Nanobody variants against bacterial ribosomal protein bL21

The starting design was a nanobody (VHH) modelled against several strands and adjoining loops of bL21, a protein of the bacterial large ribosomal subunit. All structures and outcomes here were computed rather than measured, and real binding may differ.

Target sequence: MYAVVKTGGKQYKVSVGEKLKVEQIPAELDSQIELTEVLMIADGESVKVGAPFIEGAKVTAKVVAHGRGEKVRIFKMRRRKHYQKRQGHRQNFTQIEIVAIA

Starting nanobody: QLQLQESGPGLVKPSETLSLTCTVSGGSGSEHFIIHGWIRQPPGKGLEWIGHIFNGEFPYYNPSLENRVTISVDTSKNQFSLKLSSVTAADTAVYYCARRDMYWYGGYIYEGSYRGQGTLVTVSS

Predicted starting complex, target first:
């Protein structure tokens, strides 16, 4: 059994008991959260699909960590040998553990 | 009218990989959700679900087969495929490709459910 959920503009395939890193969620460590943007739920050959989200469906998760990912480097390329400006982006993440899919 | 057509070898030797392609024709191209799947029917038995892939991105397989199955999508060719490795005589069956899709427009939801005509694959020396 799995669901596809959307959070932080990204989609994730999730199963109960799985730990995964998602876009940052402003929630306290060890709190439970509900992800309500559920695109689909599959259980064997049985599939429910939303348009775009299944009404009343939710994924319950526990917040287990927050962190920062790898630095994402952005170049501005200049043809005239100007000083190259470097910008780094670090993507904040939240690690969650899937407690229930309903 | 969307149609599905299976293609691939009808005979596969034991221990080799069964490889089938499903060609999709007639789709609108506006679908928001697409599920591409494979099912099979062994001789004298009921239908067996093999697996699916959601939006070309999230595969999900029958646990009894998952170690041997790959489902993939080639959107540029309007095709999706099944690979089943290490076949035995027990994998002899009629194989069907299937698709469910959905799109929404103007406050309405449009759903489709499609299955190919099936293709027999025999596993034999």
């Amino acid at each position: 059994m799995y669901a596809v959920v959307k959070t932080g503009g990204k989609q994730y395939k999730v199963s109960v008991g799985e730990k995964l890193k998602v876009e940052q969620i402003p929630a306290e460590l060890d709190s439970q959260i509900e992800l309500t943007e559920v695109l689909m739920i599959a259980d064997g050959e049985s599939v429910k699909v939303g348009a775009p989200f299944i009404e009343g469906a939710k994924v319950t998760a526990k917040v287990v960590a927050h962190g920062r990912g790898e630095k994402v480097r952005i170049f501005k390329m200049r043809r005239r040998k100007h000083y190259q400006k470097r910008q780094g982006h670090r993507q904040n993440f939240t690690q969650i553990e899937i407690v229930a899919i309903a | 009218q969307l149609q599905l057509q299976e293609s691939g070898p009808g005979l596969v030797k034991p221990s080799e990989t069964l490889s089938l392609t499903c060609t999709v024709s007639g789709g609108s191209g506006s679908e928001h959700f697409i599920i591409h799947g494979w099912i099979r029917q062994p001789p004298g038995k009921g239908l067996e679900w093999i697996g699916h892939i959601f939006n070309g991105e999230f595969p999900y397989y029958n646990p009894s087969l998952e170690n041997r199955v790959t489902i993939s999508v080639d959107t540029s060719k309007n095709q999706f495929s099944l690979k089943l490795s290490s076949v035995t005589a027990a994998d002899t069956a009629v194989y069907y490709c299937a698709r469910r899709d959905m799109y929404w427009y103007g406050g309405y939801i449009y759903e489709g459910s499609y299955r190919g005509q099936g293709t027999l694959v025999t596993v034999s020396s």

Residues are numbered sequentially along each chain, not by an antibody scheme. The binder's CDR2 (H52, F54, F58, P59, Y60) lay over the target strands bearing Y2, V4, K13 and M40. CDR1 (F33, I35) and CDR3 (R100, M102, W104, I109) gathered around a mostly nonpolar target stretch from V47 to P52, and framework W49 rested against target G44 and E45. Each mutant was made from, and compared with, the best design so far, called the parent sequence. All replacements were in the binder.

1. M102Y replaced a CDR3 methionine that touched target V49 and A51. It was expected to raise affinity for the target and entered the parent sequence. The tyrosine touched only V49, and binder R100 lost its hydrogen bond to the target V47 backbone. A rigid ring may cover V49 better, though the contacts did not explain the gain.

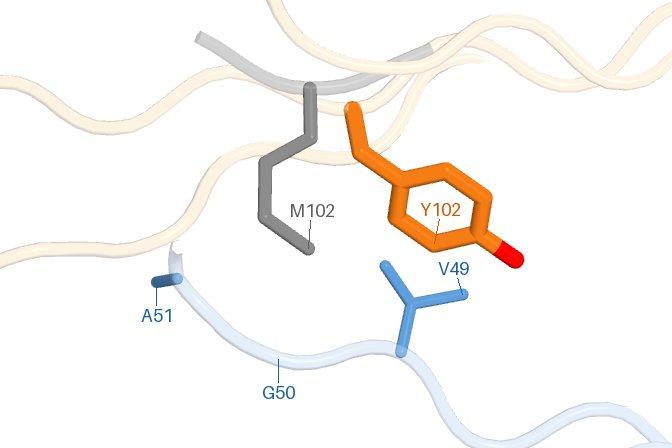
M102Y near target V49, G50 and A51, with the old side chain gray, the new one orange and target residues blue. These views use one predicted model apiece and draw its polar contacts as dashes; the text goes by what most predictions agree on, which may be fewer bonds.

2. N55D+Y60F altered CDR2, where N55 had no lasting target contact, while Y60 lay against target Y2, A42 and G44 and hydrogen-bonded to the backbones of M1 and G44. The binder ended up with far worse predicted binding, and the mutant was dropped. It could not be placed reliably on the target, leaving the roles of the added charge and the missing hydroxyl unresolved.

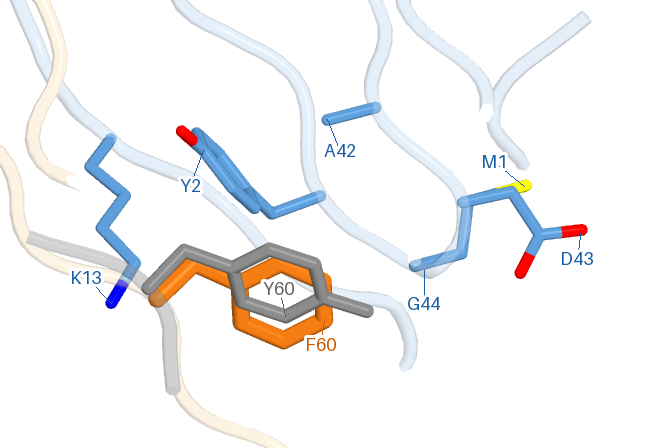
Y60F among target M1, Y2, A42 and G44.

3. H52T+Y102W replaced a CDR2 histidine hydrogen-bonded to target Y2 and the tyrosine beside target V49. Carrying these, the modelled complex appeared far less stable than that of the parent sequence, and neither was kept. No dependable arrangement emerged. Threonine may have been too short to reach Y2, or tryptophan too bulky for its site.

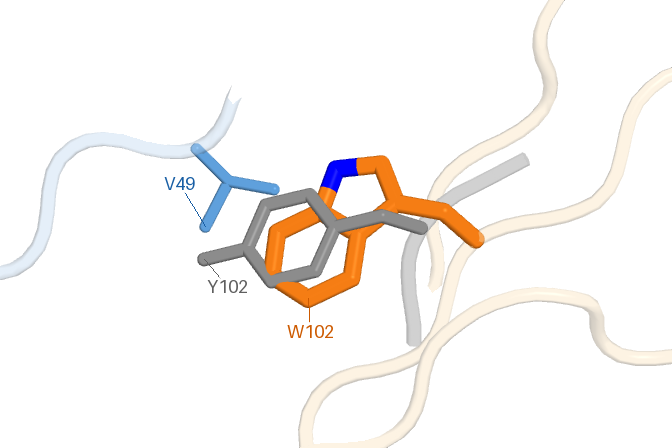
Y102W beside target V49, with the mutant laid onto the parent's pose.

4. Y60L+R100K changed the tyrosine bonded to the target M1 and G44 backbones, and a CDR3 arginine that by now touched target V47 and hydrogen-bonded to the E45 backbone. Under this pair, predicted affinity went down sharply, and the parent sequence stood. Leucine touched Y2 and G44 without hydrogen bonds, and lysine found no regular partner. The lost polar contacts probably outweighed a new backbone hydrogen bond from binder F58 to target Y2.

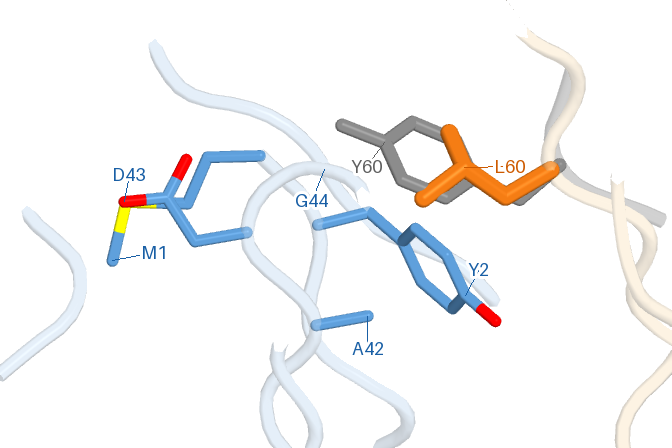
Y60L near target M1, Y2, A42 and G44.

5. Y60F alone removed the hydroxyl from the tyrosine that bonded to target M1 and G44. When it was introduced, the prediction showed looser binding, so it was set aside. The ring still met target Y2 and G44, and binder F58 gained target Y12, but both hydrogen bonds and the A42 contact disappeared. This suggested that a polar group was useful at position 60.

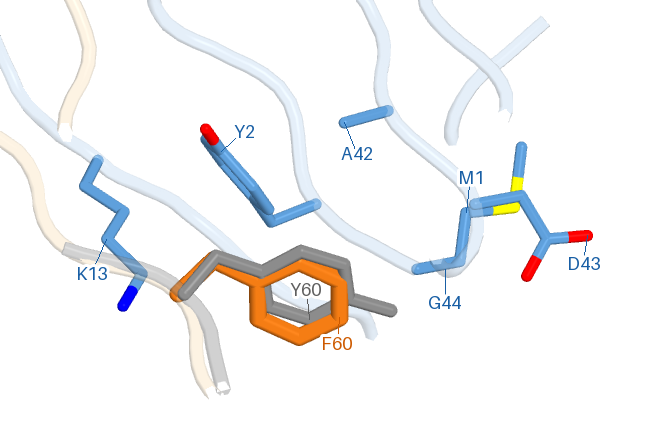
Y60F with target M1, Y2, K13, A42 and G44.

6. W104F shrank a CDR3 tryptophan resting on target A51 and P52. It was expected to lower affinity and was not kept. Phenylalanine retained both neighbours, and both it and binder I109 picked up target G50, while binder F33 lost P52. The broader tryptophan ring may shield this nonpolar loop from water more fully.

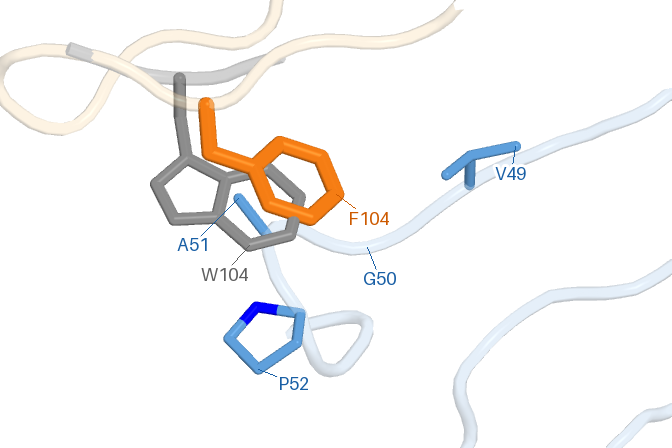
W104F against target V49, G50, A51 and P52.

7. F33S removed a CDR1 ring that contacted target L39, V49 and P52. The binder was predicted to end up binding about as well as before, and the parent sequence was retained. Serine only grazed V49, but binder F54 now reached that residue too, which may have offset the loss.

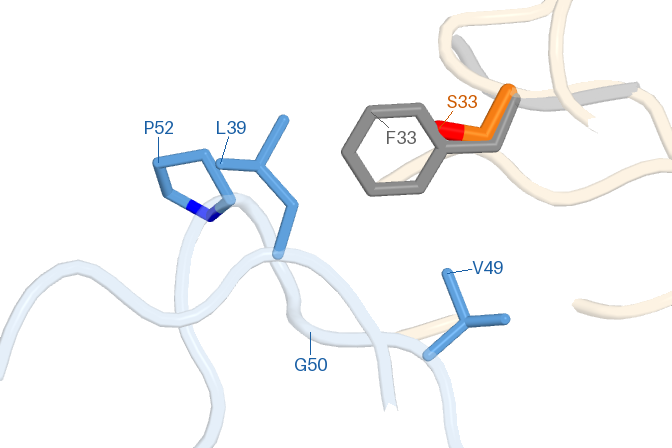
F33S near target L39, V49 and P52.

8. F33Y added a hydroxyl to the same ring over target L39, V49 and P52. Carrying it, the modelled complex appeared more stable, and this mutant became the parent sequence. Tyrosine preserved those contacts and hydrogen-bonded to the P52 backbone. That bond was the likely benefit, since a backbone carbonyl can accept a hydrogen bond even where the side chains are nonpolar.

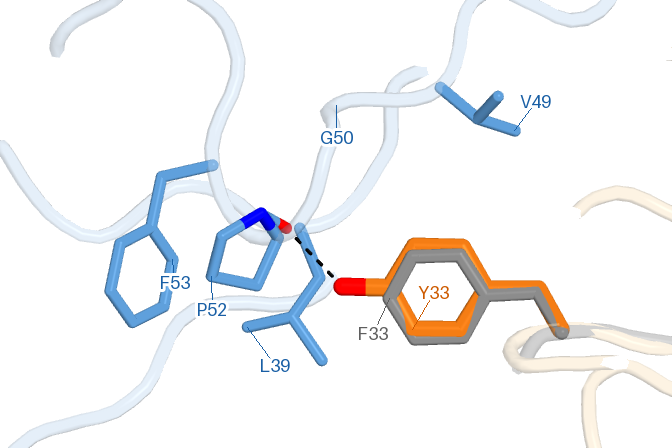
F33Y near target L39, V49, P52 and F53.

9. Y102F+W104Y exchanged two CDR3 rings, the first lying on target V49 and the second on A51 and P52. Computed affinity fell steeply, and the pair was discarded. F102 stayed on V49, joined by binder I109, while Y104 held A51 but lost P52. Uncovering the proline may have mattered, although the missing hydroxyl at 102 could also have contributed.

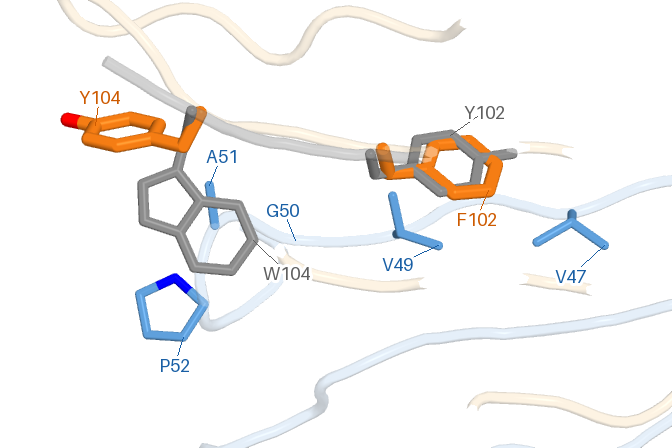
Y102F+W104Y along target V49, A51 and P52.

10. F54R+Y60F replaced the CDR2 ring covering target V4 and M40, along with the tyrosine bonded to target M1 and G44. Introducing both gave much looser predicted binding, so the parent sequence stayed. The binder's position became uncertain. Y60F had been less damaging alone in an earlier parent, suggesting that a charge on the hydrophobic patch added to the cost.

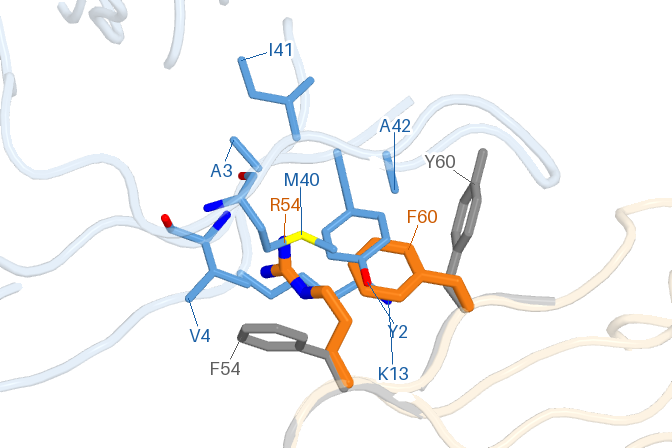
F54R+Y60F near target Y2, V4, M40 and A42, superimposed on the parent's pose.

11. E31P+Y60D changed a CDR1 glutamate with no persistent target contact and the tyrosine set among target M1, Y2, A42 and G44. The pair was expected to raise affinity, and both were carried forward. Aspartate gave up the backbone hydrogen bonds but kept Y2 and formed a salt bridge with target K13. Binder W104 also gained target G50, and binder I109 gained V49. The charge pair plausibly supplied another kind of polar anchor, while proline, still off the interface, may have stiffened CDR1. Neither was tested alone.

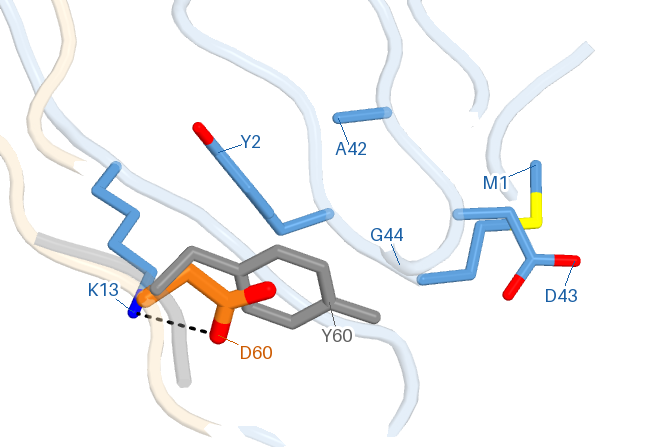
Y60D among target M1, Y2, K13 and G44.

12. Y33F+R100Y replaced the residues hydrogen-bonded to the backbones of target P52 and E45, respectively. The binder came out with far worse modelled binding, and the mutant was rejected. F33 kept its nonpolar contacts without the bond, Y100 did not engage the target consistently, and binder W104 lost target G50. Losing both backbone anchors probably explained the decline.

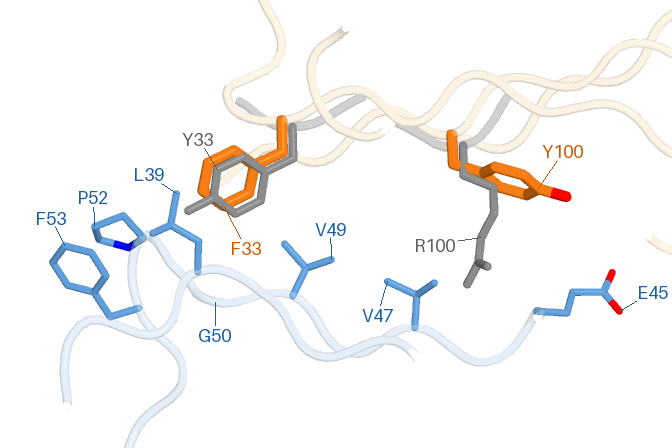
Y33F+R100Y with target L39, E45, V47, V49 and P52.

13. F54T put a small polar side chain in place of the ring on target V4 and M40. With it, the computed complex appeared far less stable, and F54 was retained. No binding arrangement could be assigned with confidence. Threonine was probably too small to cover this hydrophobic strand surface.

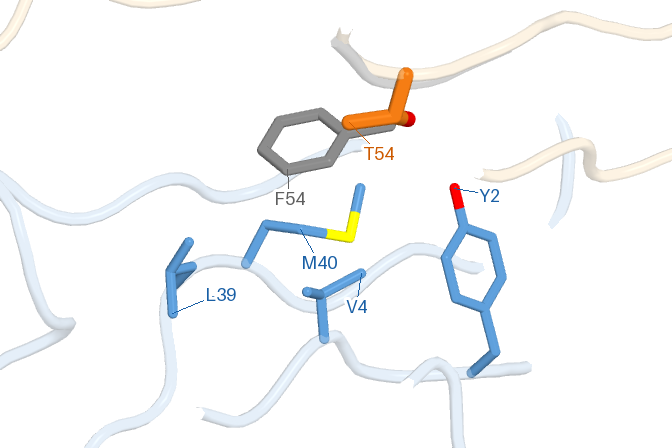
F54T near target V4 and M40, overlaid on the parent's pose.

14. D60V+W104Y replaced the aspartate paired with target K13 and the tryptophan over target G50, A51 and P52. Under these replacements, predicted affinity dropped a long way, and neither was kept. Valine touched target Y2 but could not form the salt bridge, and tyrosine no longer reached G50. Either loss, or both, could have been responsible.

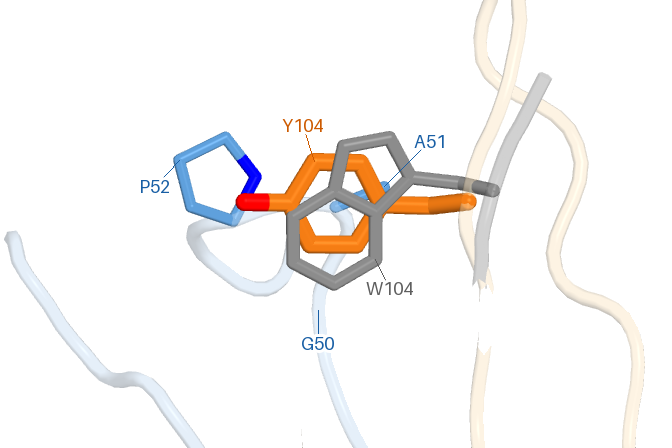
W104Y beside target G50, A51 and P52.

15. Y33V removed the tyrosine that spanned target L39, V49 and P52 and bonded to the P52 backbone. Once it was introduced, modelled binding loosened, and Y33 stayed. Valine reached only V49, and binder W104 and I109 both lost target G50. Since serine had roughly matched phenylalanine here, the lost hydrogen bond may have mattered more than the lost bulk.

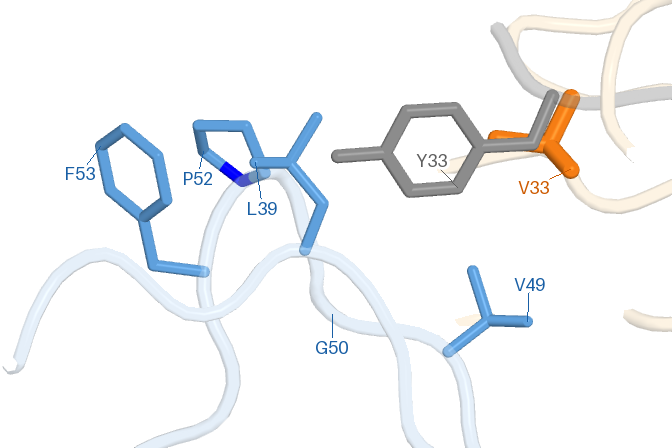
Y33V near target L39, V49, G50 and P52.

16. I109F enlarged a CDR3 isoleucine touching target V49, G50 and A51. It was expected to leave affinity roughly intact, and the parent sequence was unchanged. Phenylalanine kept V49 and A51, but neither it nor binder W104 touched G50, while binder F54 gained target L39. These shifts may have cancelled out.

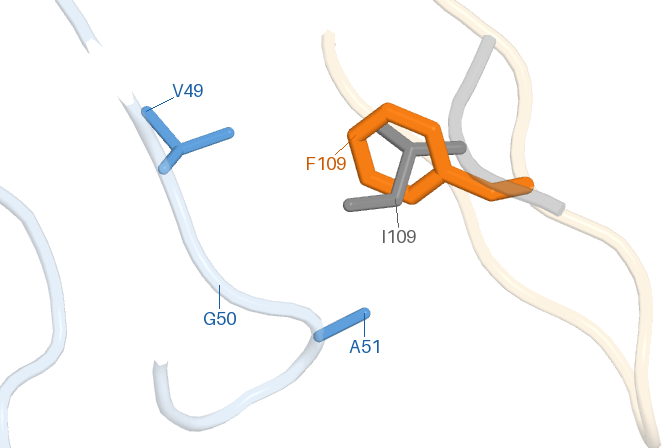
I109F beside target V49, G50 and A51.

The best design was mutant 11, carrying E31P+F33Y+Y60D+M102Y relative to the start. It was predicted to bind far better than the starting nanobody, and its interface was modelled with confidence.

Final nanobody: QLQLQESGPGLVKPSETLSLTCTVSGGSGSPHYIIHGWIRQPPGKGLEWIGHIFNGEFPDYNPSLENRVTISVDTSKNQFSLKLSSVTAADTAVYYCARRDYYWYGGYIYEGSYRGQGTLVTVSS

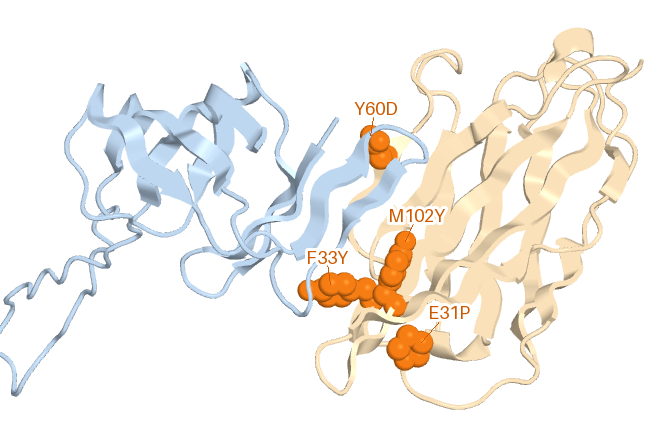
The whole final complex, with the target pale blue, the binder pale orange and side chains that differ from the start as orange spheres.

Overall, the predictions favored hydrophobic cover of two target patches, with polar anchors at their edges. On the strands, target V4 and M40 suited a large nonpolar side chain at binder position 54, with binder F58 alongside. Position 60 did best with a polar partner, either as tyrosine bonding to the target backbone or, in company with P31, as aspartate pairing with target K13. Binder H52 bonded to target Y2, though its contribution was never isolated.

Along target E45 to P52, the predictions favored tyrosine at binder position 33 to reach the backbone, tyrosine over methionine at 102, and tryptophan at 104. Arginine at 100 also appeared worth keeping, on evidence from double mutants only, while 109 accepted isoleucine or phenylalanine. The replacements to avoid were a small polar residue at 54, a smaller ring at 104, valine in place of tyrosine at 33 and a purely nonpolar side chain at 60, and probably also a charge at 54.